# Designing a minibinder for a bacterial BRCT domain

A binder at this site has to cover a nonpolar patch while accommodating the polar side chains and backbone groups around it, which are costly to bury without partners. The target is a bacterial BRCT domain-containing protein, and the binder is an 87-residue miniprotein. All structures and effects on binding come from computational prediction, not laboratory measurement.

Target sequence: MTFVFTGVLGLFTRDEAKKMVEELGGKAASAVSNSTTFVVTGENPGSKADKARALGVNIMTEDEFKKLIEE

Starting binder: SEEEEEEIEFSKEDAKLYRKLMEKYGKKYAKNFSKKQKILFKMIVYTNPGMPRSEVRKQLKEVNPKAIKAYDKAMEEVLKHKKKKNQ

This is the structural model for those sequences.
């Protein structure tokens, strides 16, 4: 599963994000592509969330990502 | 963006029901999942109301094929509930 971290990240450095994704067994990529499974954004995606889901892309904020991995 | 009355499945209410059912069936079918698998399962469920079913199944299969059973049961109930609302 491929994760992309986009926007200005306020909670994680790019290296921390990559490490956390790799611990889940995923791969961190620098840009969204056809193979992207998750997008973690540093800003609220707003209406972009619906467009992402229609394309088969899960989109969430950094805070949501942090909460889901801390469980 | 105004009043679309098509039979499209995933209103906000459908998404809420979907997430509730995925939690229910996830506990039943995914109780032996690893911590990593449970986290990935939750991420897919939390962020994916309204994604095409074939894509959801593909993502869940990559996590753990048993998650597909939870998804199929949840979707069966969501679609059944929508038919009742449509008369």
């Amino acid at each position: 599963m491929t994760f992309v971290f986009t926007g200005v990240l306020g909670l994680f450095t790019r290296d921390e994000a990559k490490k956390m994704v790799e611990e889940l067994g995923g791969k961190a990529a620098s840009a969204v592509s056809n193979s992207t499974t998750f997008v973690v954004t540093g800003e609220n995606p707003g209406s972009k969330a619906d467009k992402a889901r229609a394309l088969g892309v899960n989109i969430m904020t950094e805070d949501e990502f942090k909460k889901l991995i801390e469980e | 963006s105004e009043e679309e009355e098509e039979e499209i499945e995933f209103s906000k209410e459908d998404a809420k029901l979907y997430r509730k059912l995925m939690e229910k069936y996830g506990k039943k079918y995914a109780k032996n999942f690893s911590k990593k698998q449970k986290i990935l399962f939750k991420m897919i469920v939390y962020t994916n109301p309204g994604m095409p079913r074939s894509e959801v199944r593909k993502q869940l299969k990559e996590v753990n094929p048993k998650a597909i059973k939870a998804y199929d049961k949840a979707m069966e109930e969501v679609l059944k509930h929508k038919k009742k609302k449509n008369q």

Initially, the binder's second helix lies across target L24, F3, F38, M60, F65, L68 and I69. The following loop and third helix meet target G56, N58 and M1. Each step alters the incumbent, the best design so far, and is compared with it.

## The loops and neighboring helices

Introducing E23R, T47P and E55I into the binder raises its predicted affinity. P47 keeps the threonine's contact with target M60 but gives up its hydrogen bond to target N58. Binder N48 trades its own bond to N58 for one to the backbone of target I59, and joins binder M51 against target R53. I55 still rests on target G56, while position 23 has no steady contact before or after. Proline may stiffen the loop usefully, though no change is isolated. All three carry forward.

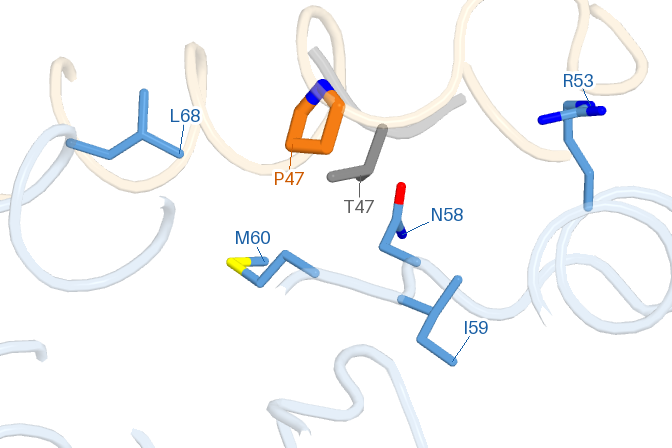
T47P near target N58, I59 and M60, with the old side chain gray, the new one orange and target residues blue. Only one of the repeated predictions is pictured each time, with dashes for its possible hydrogen bonds; the text follows the consensus of the predictions, so the two can differ.

With L40V and K42I included, the binder is predicted to underperform the incumbent by far, and no reliable pose emerges. Binder L40 normally lies against target M1, F3 and F38, and K42 against target L68. Both replacements branch close to the backbone, which may shorten their reach and weaken the helix.

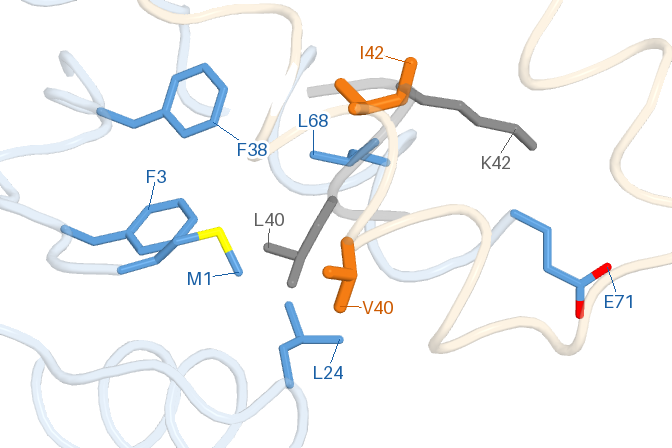
L40V and K42I near target M1, F3, F38 and L68.

If we introduce E7M and P49A, the prediction is much looser binding, without a dependable placement. Binder E7 forms a salt bridge with target R53, despite the like charge of target D50 nearby, and binder P49 grazes R53. Losing that charge pair, the proline's rigidity or both could be responsible.

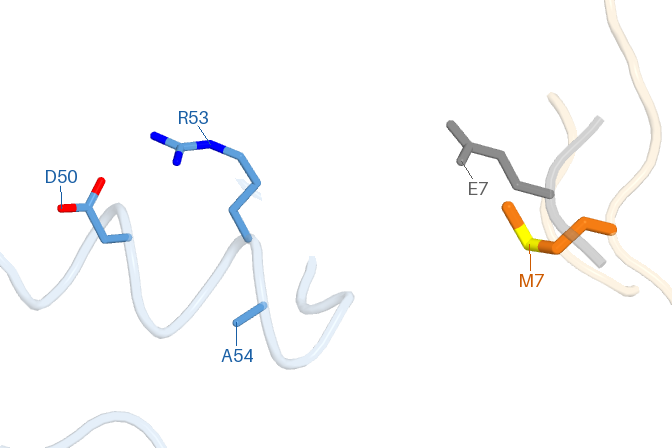
E7M near target D50, R53 and A54.

The P47V, P52S variant's computed affinity sinks below the incumbent's. V47 still touches target M60, but S52 loses the proline's faint contact with target R53. Binder L40 also leaves target F38, and binder N48 leaves R53. Removing two prolines plausibly loosens the loop.

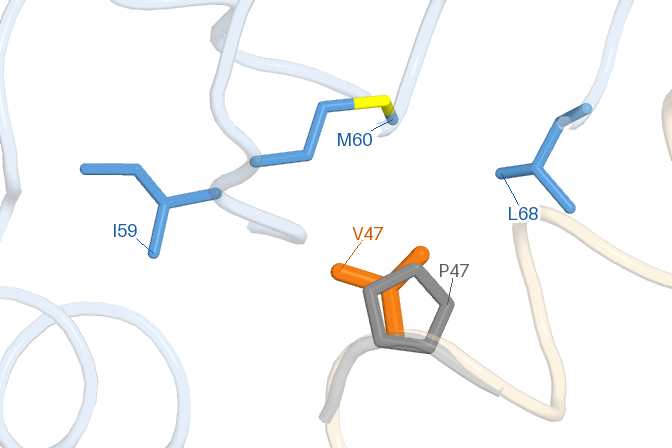
P47V near target I59, M60 and L68.

For the Y25F, M51K variant, we expect weaker binding than the incumbent's. Neither side chain at binder position 25 steadily touches the target. K51 hydrogen bonds to target N58 but gives up the methionine's packing against target R53, G56 and N58, suggesting that nonpolar coverage is worth more here.

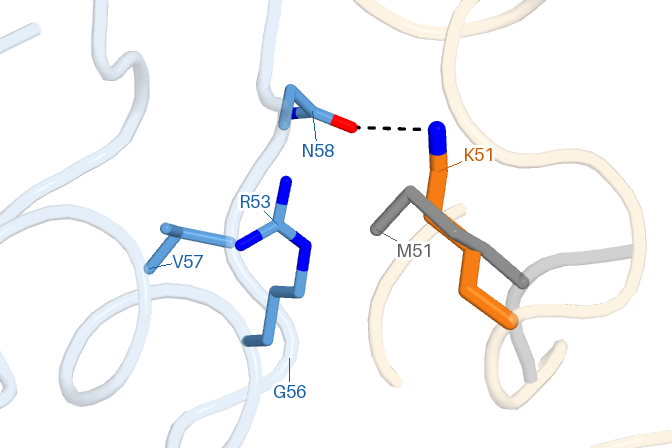
M51K near target R53, G56 and N58.

Introducing K16E leaves predicted affinity about the same. Neither residue at this position in the binder's first helix has a steady target contact, which may explain why reversing the charge matters so little. The incumbent stays.

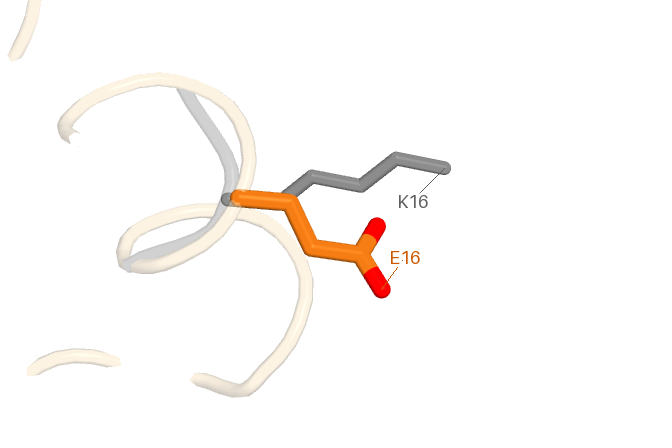
K16E, with no target residue close enough to draw.

With E7K and P47T included, the modelled binding tracks the incumbent's closely. K7 loses the salt bridge to target R53, while T47 regains its hydrogen bond to target N58 and stays on target M60. Binder L40 slips off target F3 and F38. Gains and losses may cancel, but the salt bridge appears dispensable. Neither change is kept.

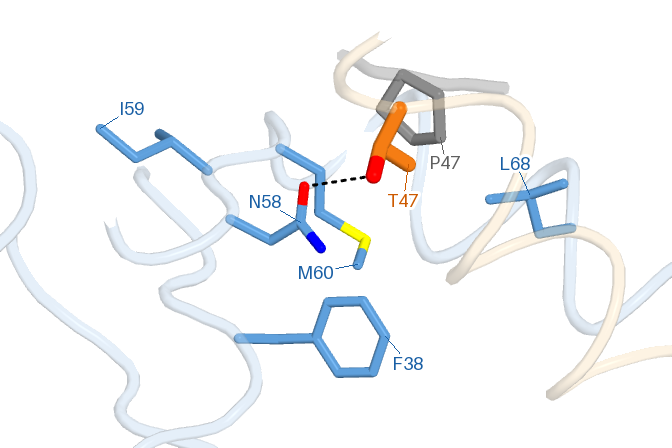
P47T near target N58, I59 and M60.

## The nonpolar patch and its rim

If we introduce I39W and N48M, predicted binding is far looser, and the binder's position becomes uncertain. Binder I39 fits against target L24 and I69, where tryptophan may be too bulky. Methionine also cannot reproduce the side-chain hydrogen bonding of binder N48, the partner of target I59's backbone.

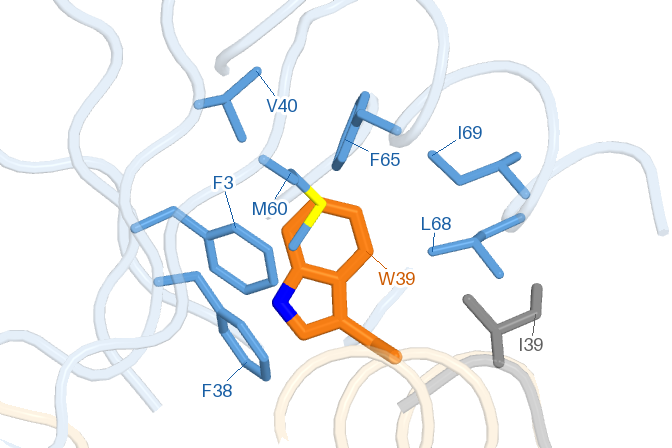
I39W, laid onto the incumbent's pose, near target F65, L68 and I69.

The I39V, N48F variant's computed affinity falls below the incumbent's. V39 retains the contacts with target L24 and I69, whereas F48 loses both the bond to target I59 and the contact with target R53. Binder P47 also leaves target M60, and binder M51 leaves R53. These losses point toward position 48, without clearing the smaller valine.

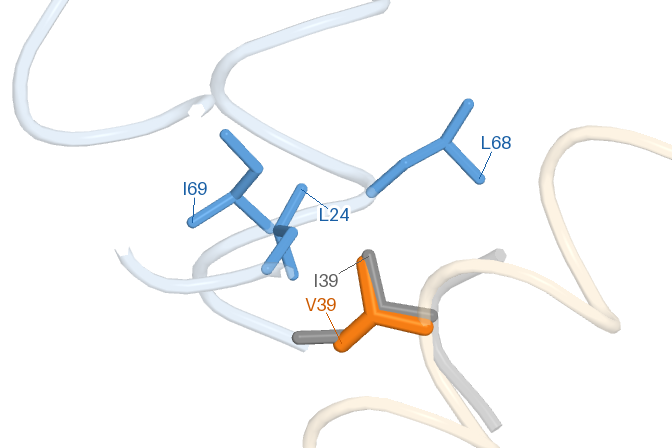
I39V near target L24, L68 and I69.

For the Q59N variant, we expect stronger binding than the incumbent's. The binder's glutamine lies against target T37 and hydrogen bonds to target N58 and the G56 backbone, while the shorter asparagine only brushes target M1, T37 and N58. Binder N48 gains packing on target I59, but other contacts with target F38 and R53 fade. The contacts do not readily explain this gain. Q59N carries forward.

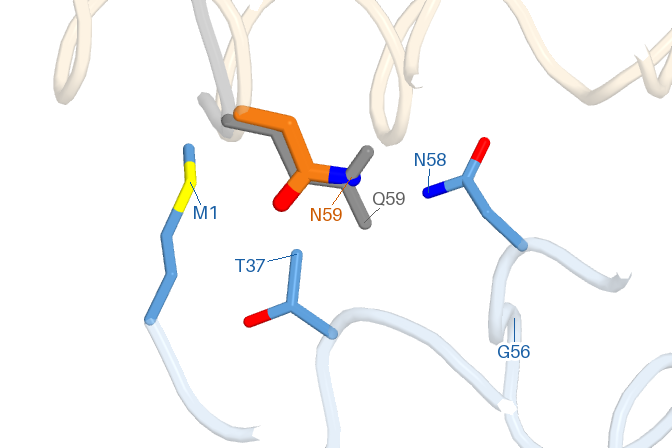
Q59N near target T37, G56 and N58.

Introducing E7R, I55M and E62D lowers predicted affinity. Binder E7 has no steady contact in this incumbent, and R7 only skims target G56 and V57. M55 stays on G56. D62 loses the glutamate's hydrogen bond to the backbone of target M1 and most of its contact with that residue, while binder M51 leaves target N58. Aspartate's shorter reach is one plausible cause.

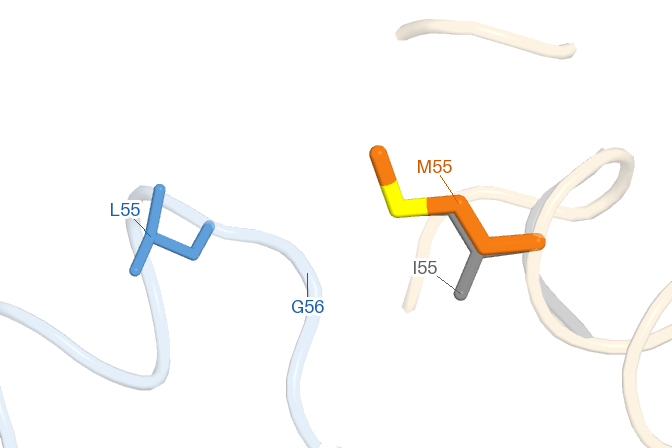
I55M near target L55 and G56.

With M43F and N59Q included, the binder is predicted to fall far short of the incumbent, with no trustworthy pose. Binder M43 sits amid target F3, F38, M60, F65, L68 and I69. Earlier designs dock with Q59, so its return seems insufficient to explain the loss. More likely, a rigid aromatic ring fits poorly where flexible methionine sits.

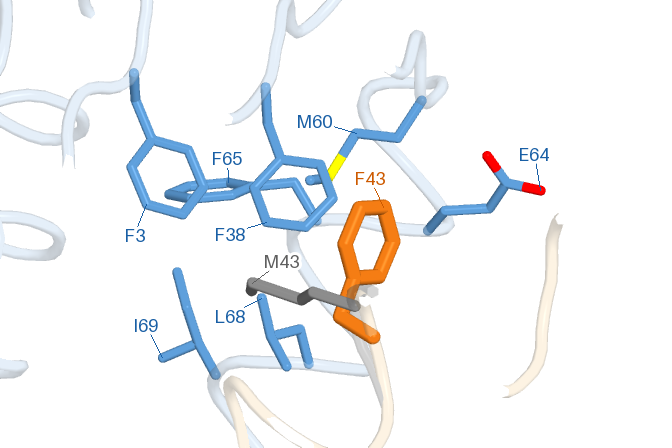
M43F near target F3, F38, M60 and F65.

If we introduce K42R and V63R, the prediction is much looser binding and an unresolved placement. Position 42, beside target L68, keeps its positive charge. The more drastic change replaces the small, nonpolar binder V63, which touches target M1, with a long, charged side chain that may not fit.

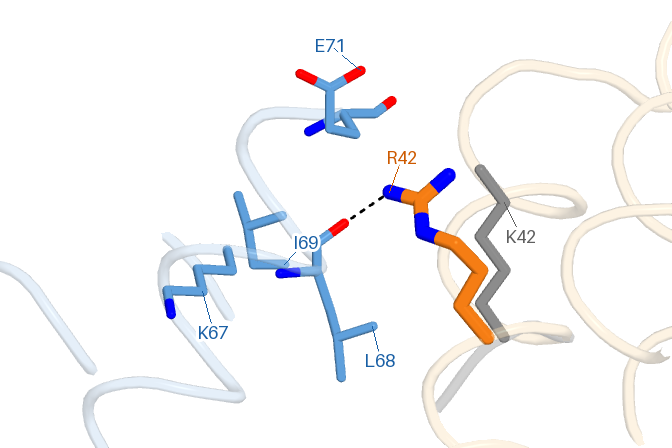
K42R near target L68, I69 and E71.

The I44Q, M51Q variant's computed affinity sinks far below the incumbent's, and no convincing complex forms. Binder I44 covers target F38, and binder M51 covers target G56, V57 and N58. Polar amides probably suit these contacts poorly, although the two effects cannot be separated.

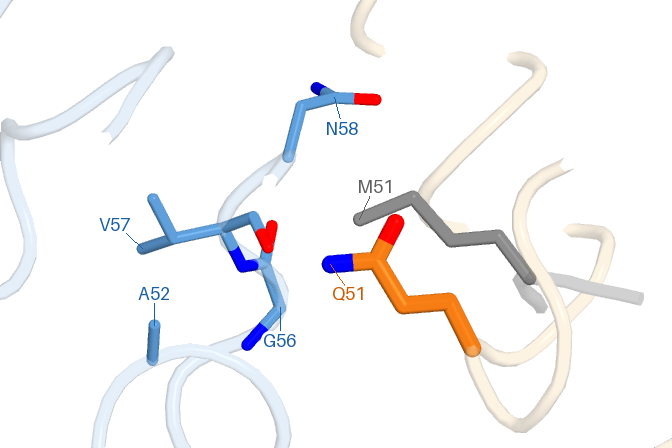
M51Q, laid onto the incumbent's pose, near target G56, V57 and N58.

For the K36I, K42I variant, we expect far weaker binding, again without a settled pose. Binder K36 lies along target E23 and L24 and hydrogen bonds to the E23 backbone, which an isoleucine side chain cannot do. K42I, beside target L68, also appears in an earlier large loss, but never alone.

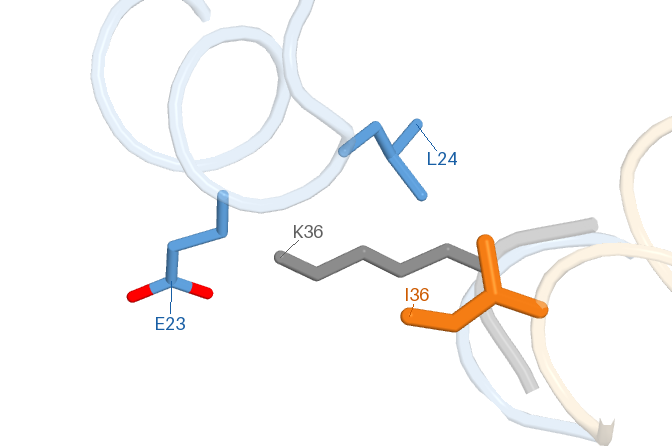
K36I, laid onto the incumbent's pose, near target E23 and L24.

Introducing E7P and M43L raises predicted affinity. P7 touches target A54, where the glutamate has no steady partner. L43 preserves the methionine's nonpolar contacts, perhaps with less flexibility to lose on binding. Binder K42 gains a hydrogen bond to the backbone of target L68, binder Y46 settles against L68, and binder I44 reaches target M1 as binder L40 leaves it. Both changes carry forward and share the credit.

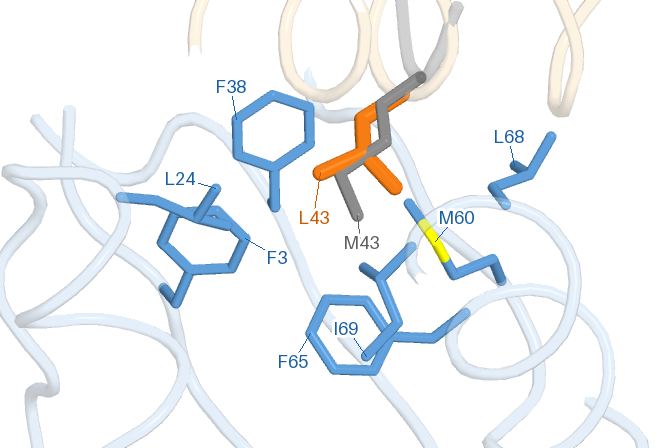
M43L near target F3, F38, M60, F65 and L68.

## The contacts around the target's termini

With K42R and Y46L included, the binder is predicted to outbind the incumbent. R42 keeps the lysine's bond to the backbone of target L68 and adds a backbone hydrogen bond and salt bridge with target E71. Binder R23, carried since the first step, now pairs with E71 too. L46 takes over the tyrosine's contact with L68. Charge pairing plausibly helps, and the result makes V63R the likelier cause of the earlier loss involving K42R. Both changes are kept.

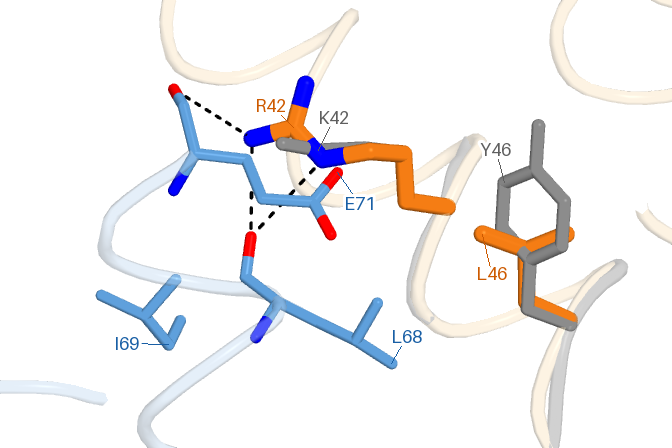
K42R and Y46L near target L68, I69 and E71.

If we introduce P7F and I44L, predicted binding holds steady. F7 rests on target R53 instead of the proline's partner, A54, and L44 keeps the isoleucine's contacts with target M1 and F38. Both appear to be comparable nonpolar exchanges, and the incumbent stays.

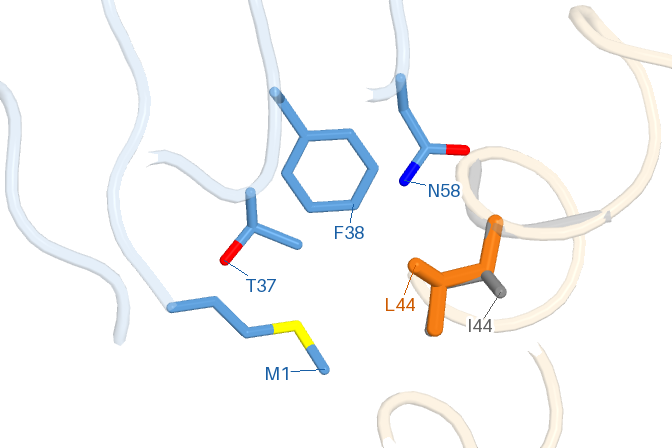
I44L near target M1 and F38.

## The complete interface

The best design carries E7P, E23R, K42R, M43L, Y46L, T47P, E55I and Q59N. It is predicted to bind far better than the starting binder, with a confidently modelled interface.

Final binder: SEEEEEPIEFSKEDAKLYRKLMRKYGKKYAKNFSKKQKILFRLIVLPNPGMPRSIVRKNLKEVNPKAIKAYDKAMEEVLKHKKKKNQ

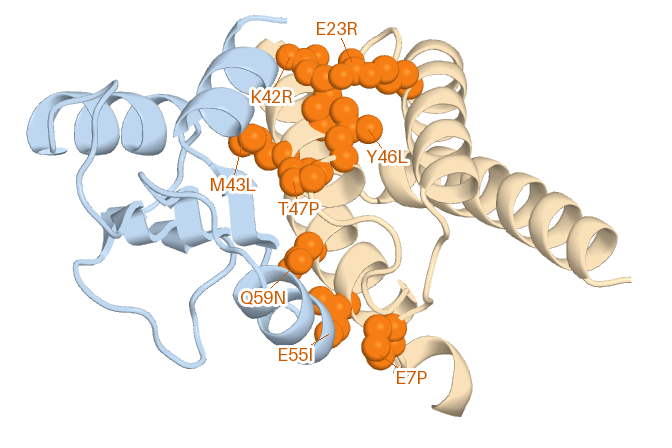
The whole final complex, with the target pale blue, the binder pale orange and side chains that differ from the start as orange spheres.

The predictions favor an aliphatic center on the binder: leucine at 43 against target F3, F38, M60, F65 and L68, isoleucine at 39, isoleucine or leucine at 44, and leucine at 46. Around it, they favor binder P47 on target M60, M51 and I55 over target G56, and E62 and V63 against target M1.

At the rim, the favored binder residues are K36 and N48, which bond to the backbones of target E23 and I59, and arginines at 23 and 42, which pair with target E71. Binder E9 and the P49 backbone engage target R53. Position 59 does better with asparagine than glutamine, despite making less contact.

The predictions argue against aromatic bulk at binder positions 39 and 43, polar replacements at 44 and 51, nonpolar replacements at 36 and 48, shortening L40, isoleucine at 42 and arginine at 63. These cautions come from combined changes, so each remains an inference about the individual position.